Target, the preprotein translocase subunit SecB from Vagococcus lutrae: MANINFKNYFFDELTYKFNINFNSENSKELDVSHSFASTVEIFEKEAFVRLIVELGDVENVNCPFSAKVSLVGLFEYTHDSSETKDKLLVKELLSNNSIAILYPYIRNIVSDLTLQANQFPAYILPVINVVQMMKDQNSIEVIDHTN

Starting design, a 76-residue minibinder: SRLHEMFDEVEFDVEEDENGNLTYLLYVRFPNPDDPSEDVEADFSIDADGDISLELNAFVPPDKVMAALEFLRAAQ

Modelled complex:
């Protein structure tokens, strides 16, 4: 048996920049790309999971803004034994399911951040399997400080 | 999402401590994708402080984790 416990979070970067190259006459065709990356730092009994989203491209005239959000989740973890299976399971939880736990928080802050600019309707990140997408793109880095 | 389409067994419960603090619990069970002769069992909880716990015997696919937590958050 393995356990992870999400205790707290904080944002260490919240940035929004209006795209001066945006062509407001074509606002019906908004094009805001998104990309995700994660860094997982594992310590004794605890871990920090960072989830970063980057939005938009200021060189794109159909993109109204660019933004970056960095979310850090604080996790505690346990396993029943020193068995290699349970230790590997914890590491997989902290590099996979932890991101699934954090994703709703980053969706919320992206909505709030873009809404505060008061230029366009809030940008809503899609409901997607972001973890599988990030694994396929190798955008999850794990740093294990216990070895 | 509809949990019964994702899991073979789903059990929801709410526990109250001596001070009236509520913990929302969800147990799920489904066949292990990596070994179909074995079941994955997972317990999800959200306590009164907002702490989220996931306890399991094998890996749970991320889409199932997201669906389980969406259910628990909505039940609060």
């Amino acid at each position: 048996m393995a356990n992870i416990n999400f205790k707290n979070y904080f944002f260490d970067e919240l940035t929004y920049k209006f795209n001066i190259n945006f062509n407001s006459e074509n606002s019906k065709e908004l094009d805001v790309s998104h990309s995700f990356a994660s860094t997982v730092e594992i310590f004794e009994k605890e871990a920090f999971v960072r989830l970063i989203v980057e939005l938009g491209d200021v060189e794109n005239v159909n993109c109204p803004f660019s933004a970056k959000v960095s979310l850090v989740g604080l996790f505690e973890y346990t396993h029943d034994s020193s068995e290699t299976k349970d230790k590997l399971l914890v590491k997989e939880l902290l590099s996979n399911n932890s991101i699934a736990i954090l994703y709703p928080y980053i969706r919320n802050i992206v909505s709030d951040l873009t809404l505060q600019a008061n230029q366009f309707p809030a940008y809503i990140l899609p409901v997607i399997n972001v973890v599988q997408m990030m694994k396929d793109q190798n955008s999850i880095e794990v740093i294990d400080h216990t070895n | 999402s509809r949990l019964h389409e994702m899991f073979d067994e789903v059990e929801f419960d709410v526990e109250e401590d001596e001070n009236g603090n509520l913990t929302y619990l969800l147990y799920v069970r489904f066949p292990n994708p990596d070994d179909p002769s074995e079941d994955v069992e997972a317990d999800f909880s959200i306590d009164a402080d907002g702490d989220i716990s996931l306890e399991l015997n094998a890996f749970v696919p991320p889409d199932k984790v997201m669906a389980a937590l969406e259910f628990l958050r909505a039940a609060q």

The site combines the target's N-terminal strand, Ala2 to Lys7, with a largely nonpolar surface that includes Leu89, Ala100, Ile101 and Val131. The binder's fourth strand pairs with that strand, while the following loop and second helix cover the surface. All structures and effects described here come from computation, not from experiment. Each step modifies the running best, and its substitutions are carried forward only where stated.

## Step 1: positions 57 and 73

What do p.Asn57Tyr and p.Arg73Tyr do to the starting design?

Prediction: Together they are very harmful. Loop residue 57 goes from grazing the target to resting on its Met1. On the helix, Tyr73 hydrogen-bonds to target Tyr105 but gives up arginine's contact with Pro104 and bond to the Ile101 backbone. Neither substitution can be blamed alone.

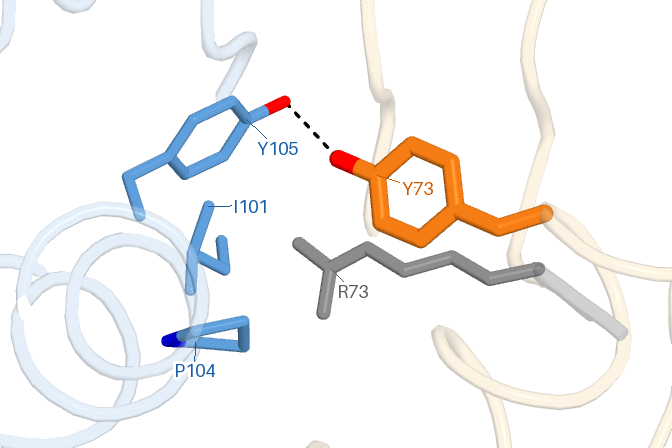
The p.Arg73Tyr substitution, with the old side chain gray, the new one orange, and target Ile101, Pro104 and Tyr105 blue. The close-ups each come from a single predicted structure, whose polar contacts are dashed; some don't hold up in repeat predictions, and the text doesn't count them.

## Step 2: position 52

How does p.Ile52Met fare in the binder's pairing strand?

Prediction: It is harmful. Methionine keeps the backbone hydrogen bond and packing with target Phe6 but loses Ile101. Isoleucine's branched shape probably bridges the two better.

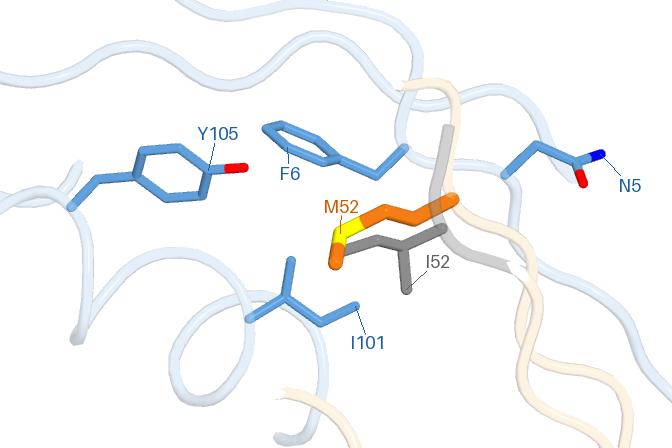
The p.Ile52Met substitution beside target Phe6 and Ile101.

## Step 3: position 63

What follows from p.Asp63Tyr in the binder's helix?

Prediction: The change is harmless but brings no gain. Both side chains only graze target Asn129, which may be why charge and size matter little here.

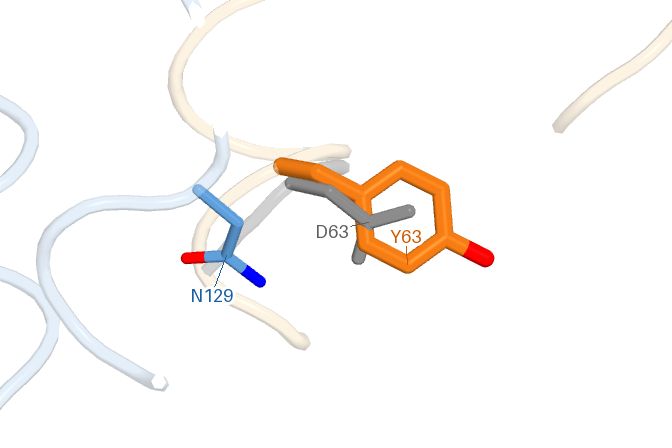
The p.Asp63Tyr substitution near target Asn129.

## Step 4: position 52

What is the effect of p.Ile52Thr?

Prediction: Threonine is harmful. It holds on to target Phe6 but not Ile101. Although branched like isoleucine, it is shorter and more polar, so branching alone seems insufficient.

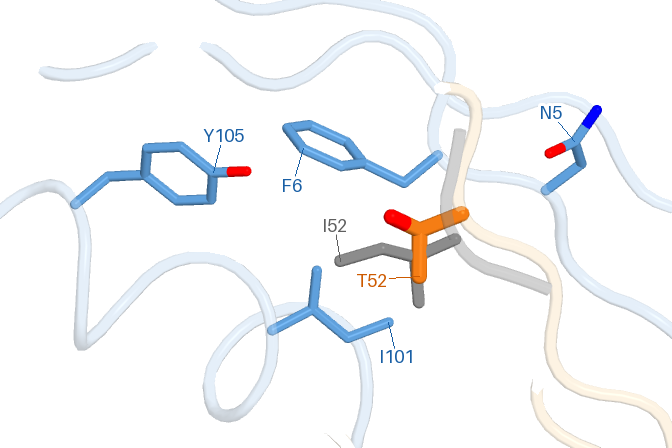
The p.Ile52Thr substitution beside target Phe6 and Ile101.

## Step 5: positions 60 and 73

How do p.Val60His and p.Arg73Val fare together?

Prediction: The pair is very harmful. Loop residue 60 keeps its backbone bond to target Asn97, but Val73 loses target Ile101 and Pro104, probably for lack of reach. Binder Ile52 also parts from target Ile101, and a new salt bridge from binder Glu70 to target Arg107 does not compensate.

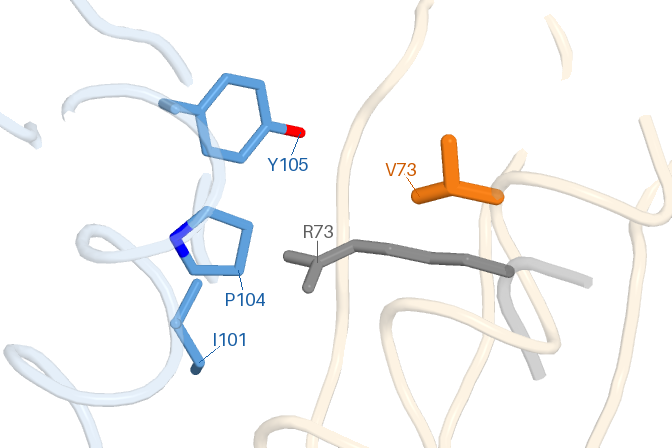
The p.Arg73Val substitution with target Ile101, Pro104 and Tyr105.

## Step 6: position 51

What does p.Asp51Met do on the binder's strand?

Prediction: It does harm. Methionine lies against target Phe6 and Lys7 but cannot form aspartate's salt bridge with Lys7. The charge pair appears to be worth more than the added packing.

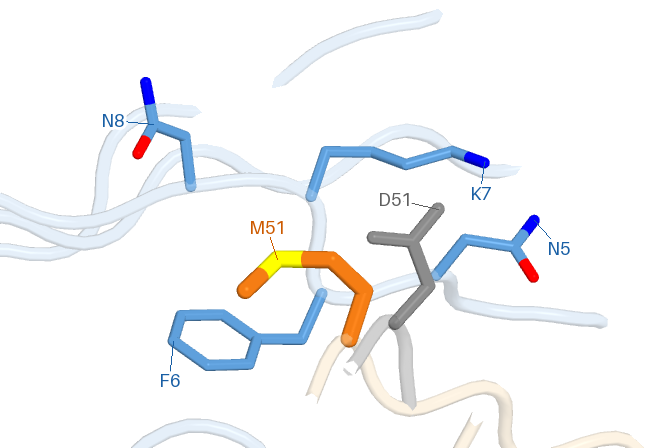
The p.Asp51Met substitution beside target Phe6 and Lys7.

## Step 7: positions 57 and 69

What happens with p.Asn57Gln and p.Leu69Lys?

Prediction: They are very harmful. Binder Asn57 starts at the fringe of the interface, whereas helix residue Leu69 rests on target Ile101. A charge beside that nonpolar side chain could be costly, but the variant cannot be placed reliably, so its contacts are unknown.

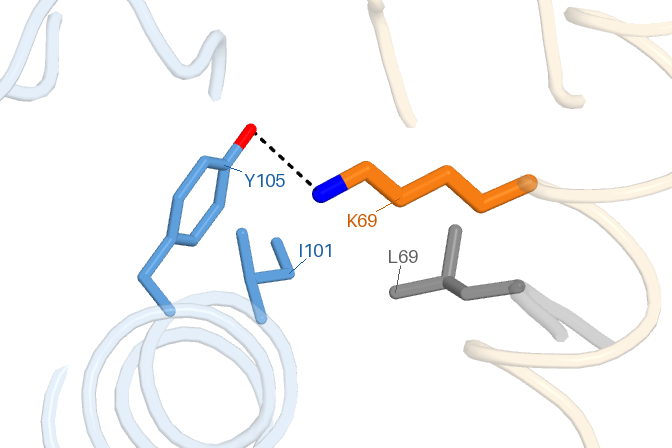
The p.Leu69Lys substitution with target Ile101 and Tyr105.

## Step 8: positions 56 and 73

How does the design respond to p.Leu56Trp and p.Arg73Leu?

Prediction: The effect is severely harmful, and no dependable binding arrangement emerges. Tryptophan may be too bulky where binder Leu56 meets target Leu89 and Leu93, and leucine's side chain cannot reproduce arginine's hydrogen bond to target Ile101.

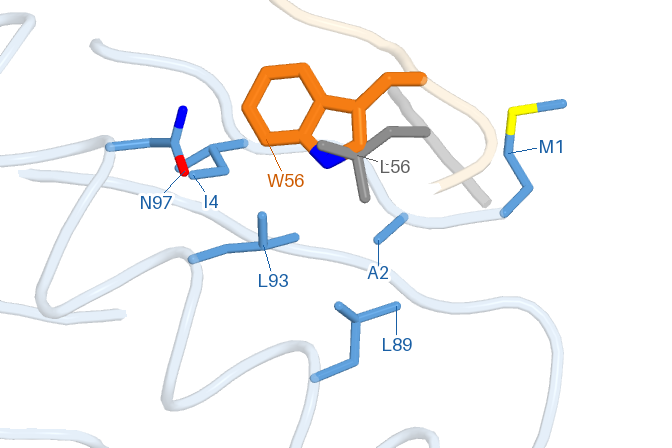
The p.Leu56Trp substitution with target Ala2, Leu89 and Leu93.

## Step 9: positions 59 and 66

What comes of combining p.Phe59Pro and p.Met66His?

Prediction: The combination is helpful and becomes the running best. In the loop, residue 59 keeps target Glu92 and exchanges Asn96 for Leu89. In the helix, methionine's packing against target Ala100 and Tyr103 gives way to histidine's hydrogen bond to the Ala100 backbone and contact with Pro104. A stiffer loop or the new bond may outweigh packing lost elsewhere, including that of binder Leu69 on target Ile101.

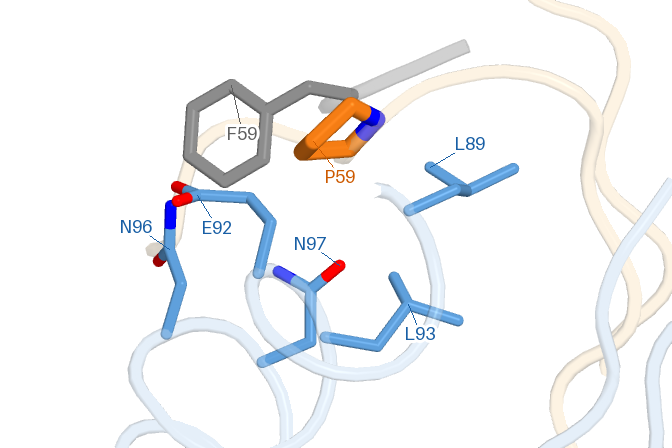
The p.Phe59Pro substitution with target Leu89, Glu92 and Asn96.

## Step 10: positions 51 and 55

How do the strand substitutions p.Asp51Glu and p.Glu55Arg fare?

Prediction: They are harmful. Glu51 retains the salt bridge to target Lys7, and Arg55 replaces a like-charge approach to target Asp80 with a salt bridge. Both look reasonable locally, but the binder's helix loses contacts with target Ala100, Pro104 and Tyr105, which may contribute.

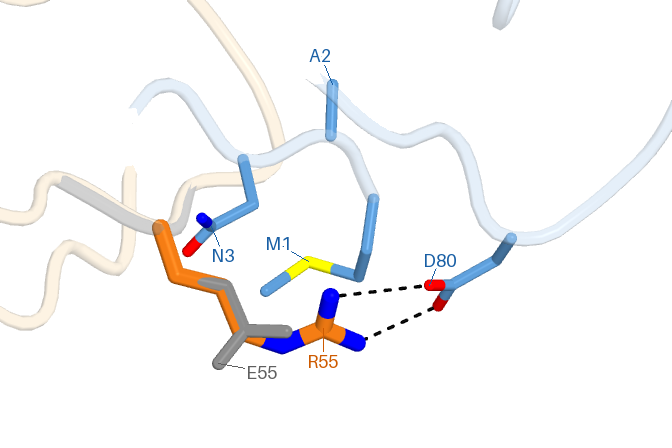
The p.Glu55Arg substitution with target Met1, Asn3 and Asp80.

## Step 11: positions 53 and 55

What if p.Glu55Arg comes with p.Ser53Thr instead?

Prediction: This pairing is very harmful. Arg55 again bridges to target Asp80, while strand residue 53 switches its hydrogen bond from target Asn3 to Asn5. These contacts do not explain so large a setback.

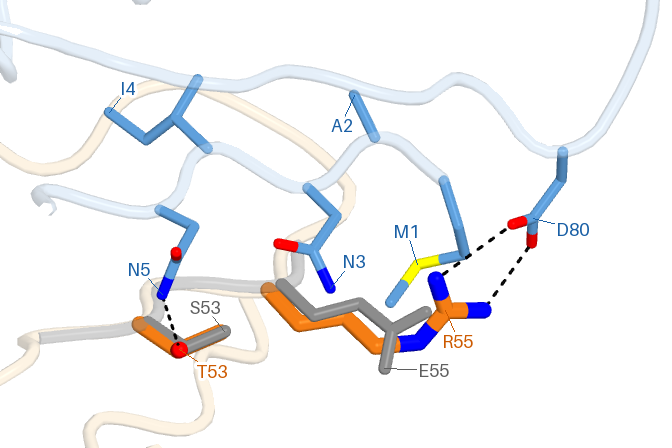
The p.Ser53Thr and p.Glu55Arg substitutions with target Asn3, Asn5 and Asp80.

## Step 12: position 62

What does p.Pro62Phe do early in the binder's second helix?

Prediction: It is helpful and joins the running best. Phenylalanine keeps proline's contacts with target Ala100, Asn129 and Val131 and adds Tyr103, Ile128 and Val130, suggesting that the ring fills a mostly nonpolar patch. Binder His66 shifts from target Ala100 and Pro104 to Val127, and binder Leu69 regains target Ile101.

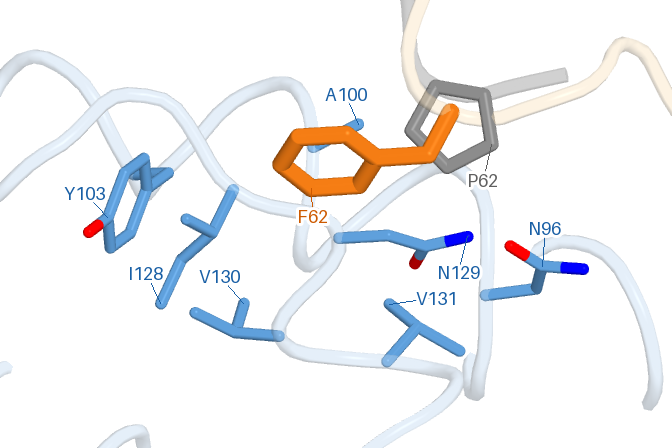
The p.Pro62Phe substitution with target Ala100, Tyr103 and Ile128 through Val131.

## Step 13: positions 55 and 62

What results from p.Glu55Gln with p.Phe62Asn?

Prediction: The result is harmful. Gln55 removes the like charge near target Asp80. Asn62 hydrogen-bonds to target Asn96, Asn97 and Asn129 but retains packing only with Ala100. The polar bonds probably fail to replace the ring's broad coverage, though the two substitutions are not separated.

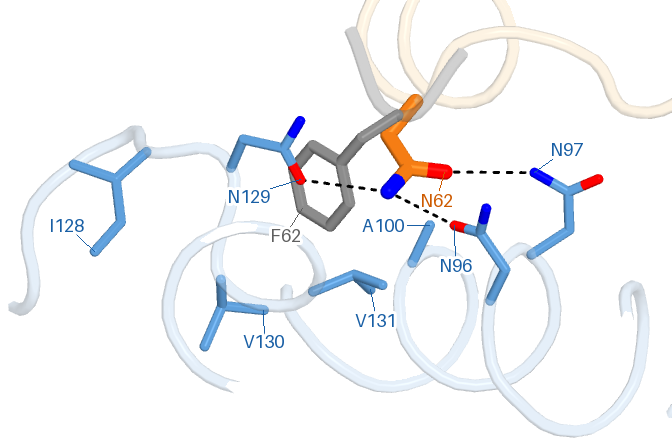
The p.Phe62Asn substitution with target Asn96, Asn97, Ala100 and Asn129.

## Step 14: position 59

How does p.Pro59Arg fare in the binder's loop?

Prediction: Arginine is harmful here. It forms a salt bridge with target Glu92 and trades Leu89 for Asn96. The charge pair may not repay the cost of ordering and partly desolvating a long side chain.

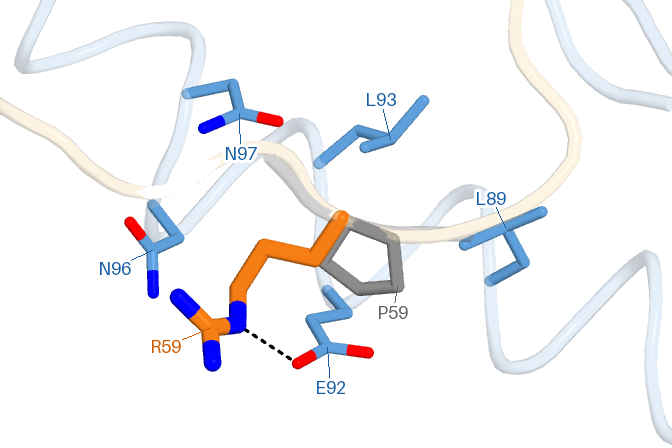
The p.Pro59Arg substitution with target Leu89, Glu92 and Asn96.

## Step 15: positions 52 and 65

What is the joint effect of p.Ile52Val and p.Val65Ile?

Prediction: It is harmful. On the helix, the larger Ile65 reaches target Asn97 as well as Ala100. The smaller Val52 loses target Ile101, as methionine and threonine do, making that loss a plausible cause.

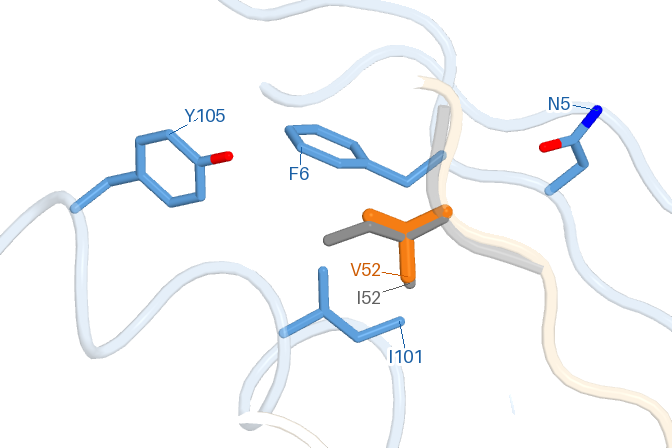
The p.Ile52Val substitution beside target Phe6 and Ile101.

## Step 16: positions 52 and 56

Where do p.Ile52Trp and p.Leu56Ile leave the design?

Prediction: They do considerable harm. Ile56 preserves leucine's contacts with target Ala2, Leu89 and Leu93. Trp52 keeps target Phe6 but misses Ile101 despite its size, suggesting that shape matters more than bulk.

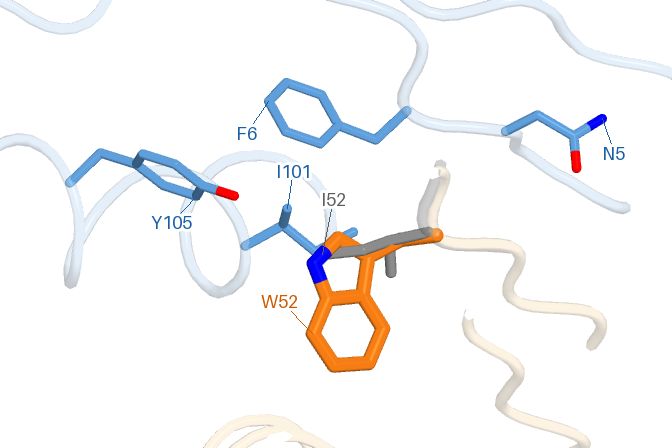
The p.Ile52Trp substitution beside target Phe6 and Ile101.

## Step 17: positions 56 and 59

What happens with p.Leu56Ala and p.Pro59Val?

Prediction: The pair is helpful, and both enter the running best. Ala56 keeps the backbone bond to target Ala2 but releases Leu89 and Leu93. Val59 retains target Glu92 and swaps Leu89 for Asn96, while binder Asn57 settles against target Met1. The contacts do not clearly explain the gain, though the strand and loop may sit more comfortably together.

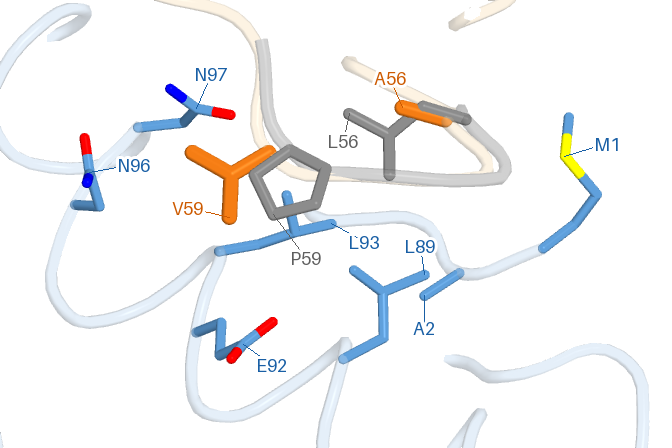
The p.Leu56Ala and p.Pro59Val substitutions with target Ala2, Leu89, Glu92, Leu93 and Asn96.

## Step 18: position 55

What does p.Glu55Asn do?

Prediction: It is harmless, and the running best stays unchanged. Asparagine keeps target Asn3 and removes the like charge near Asp80, but loses Met1. These effects may roughly cancel.

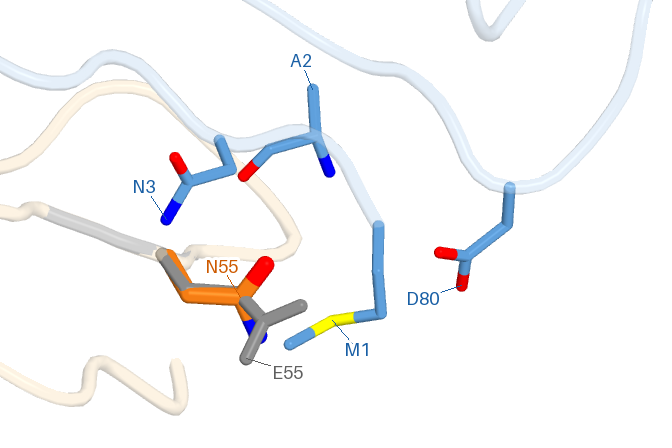
The p.Glu55Asn substitution with target Met1, Asn3 and Asp80.

## What the target wants

The overall best design comes from step 17: SRLHEMFDEVEFDVEEDENGNLTYLLYVRFPNPDDPSEDVEADFSIDADGDISLEANAVVPFDKVHAALEFLRAAQ

It carries p.Leu56Ala, p.Phe59Val, p.Pro62Phe and p.Met66His. It is predicted to be far better than the start, and its interface is modelled with confidence.

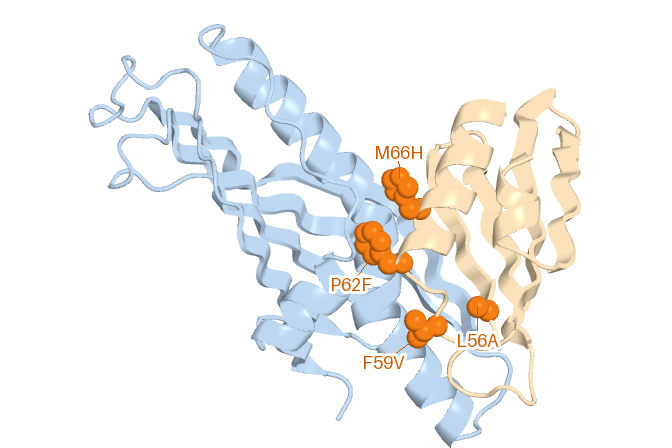
The final complex, with the target pale blue, the binder pale orange, and side chains that differ from the start as orange spheres.

The predictions favor a binder strand whose residues 52, 54 and 56 form backbone hydrogen bonds with target Phe6, Ile4 and Ala2. Along it, they favor aspartate at 51 to pair with target Lys7, and isoleucine at 52, the only residue tried there that spans target Phe6 and Ile101. Alanine at 56 and valine at 59 are favored as a pair.

On the binder's helix, the predictions favor an aromatic ring at 62 against the patch around target Tyr103 and Val130, with nonpolar Val65 and Leu69 covering target Ala100 and Ile101. Histidine at 66 belongs to a helpful pair but is never tested alone. Position 63 tolerates tyrosine, and position 55 asparagine.

They disfavor arginine at 59 and, in the combinations tried, arginine at 55, tryptophan at 56, asparagine at 62 and lysine at 69. Every pair that replaces binder Arg73 also fares badly, although that residue has no steady contact in the final model. Overall, the predictions favor well-fitted nonpolar packing over additional salt bridges.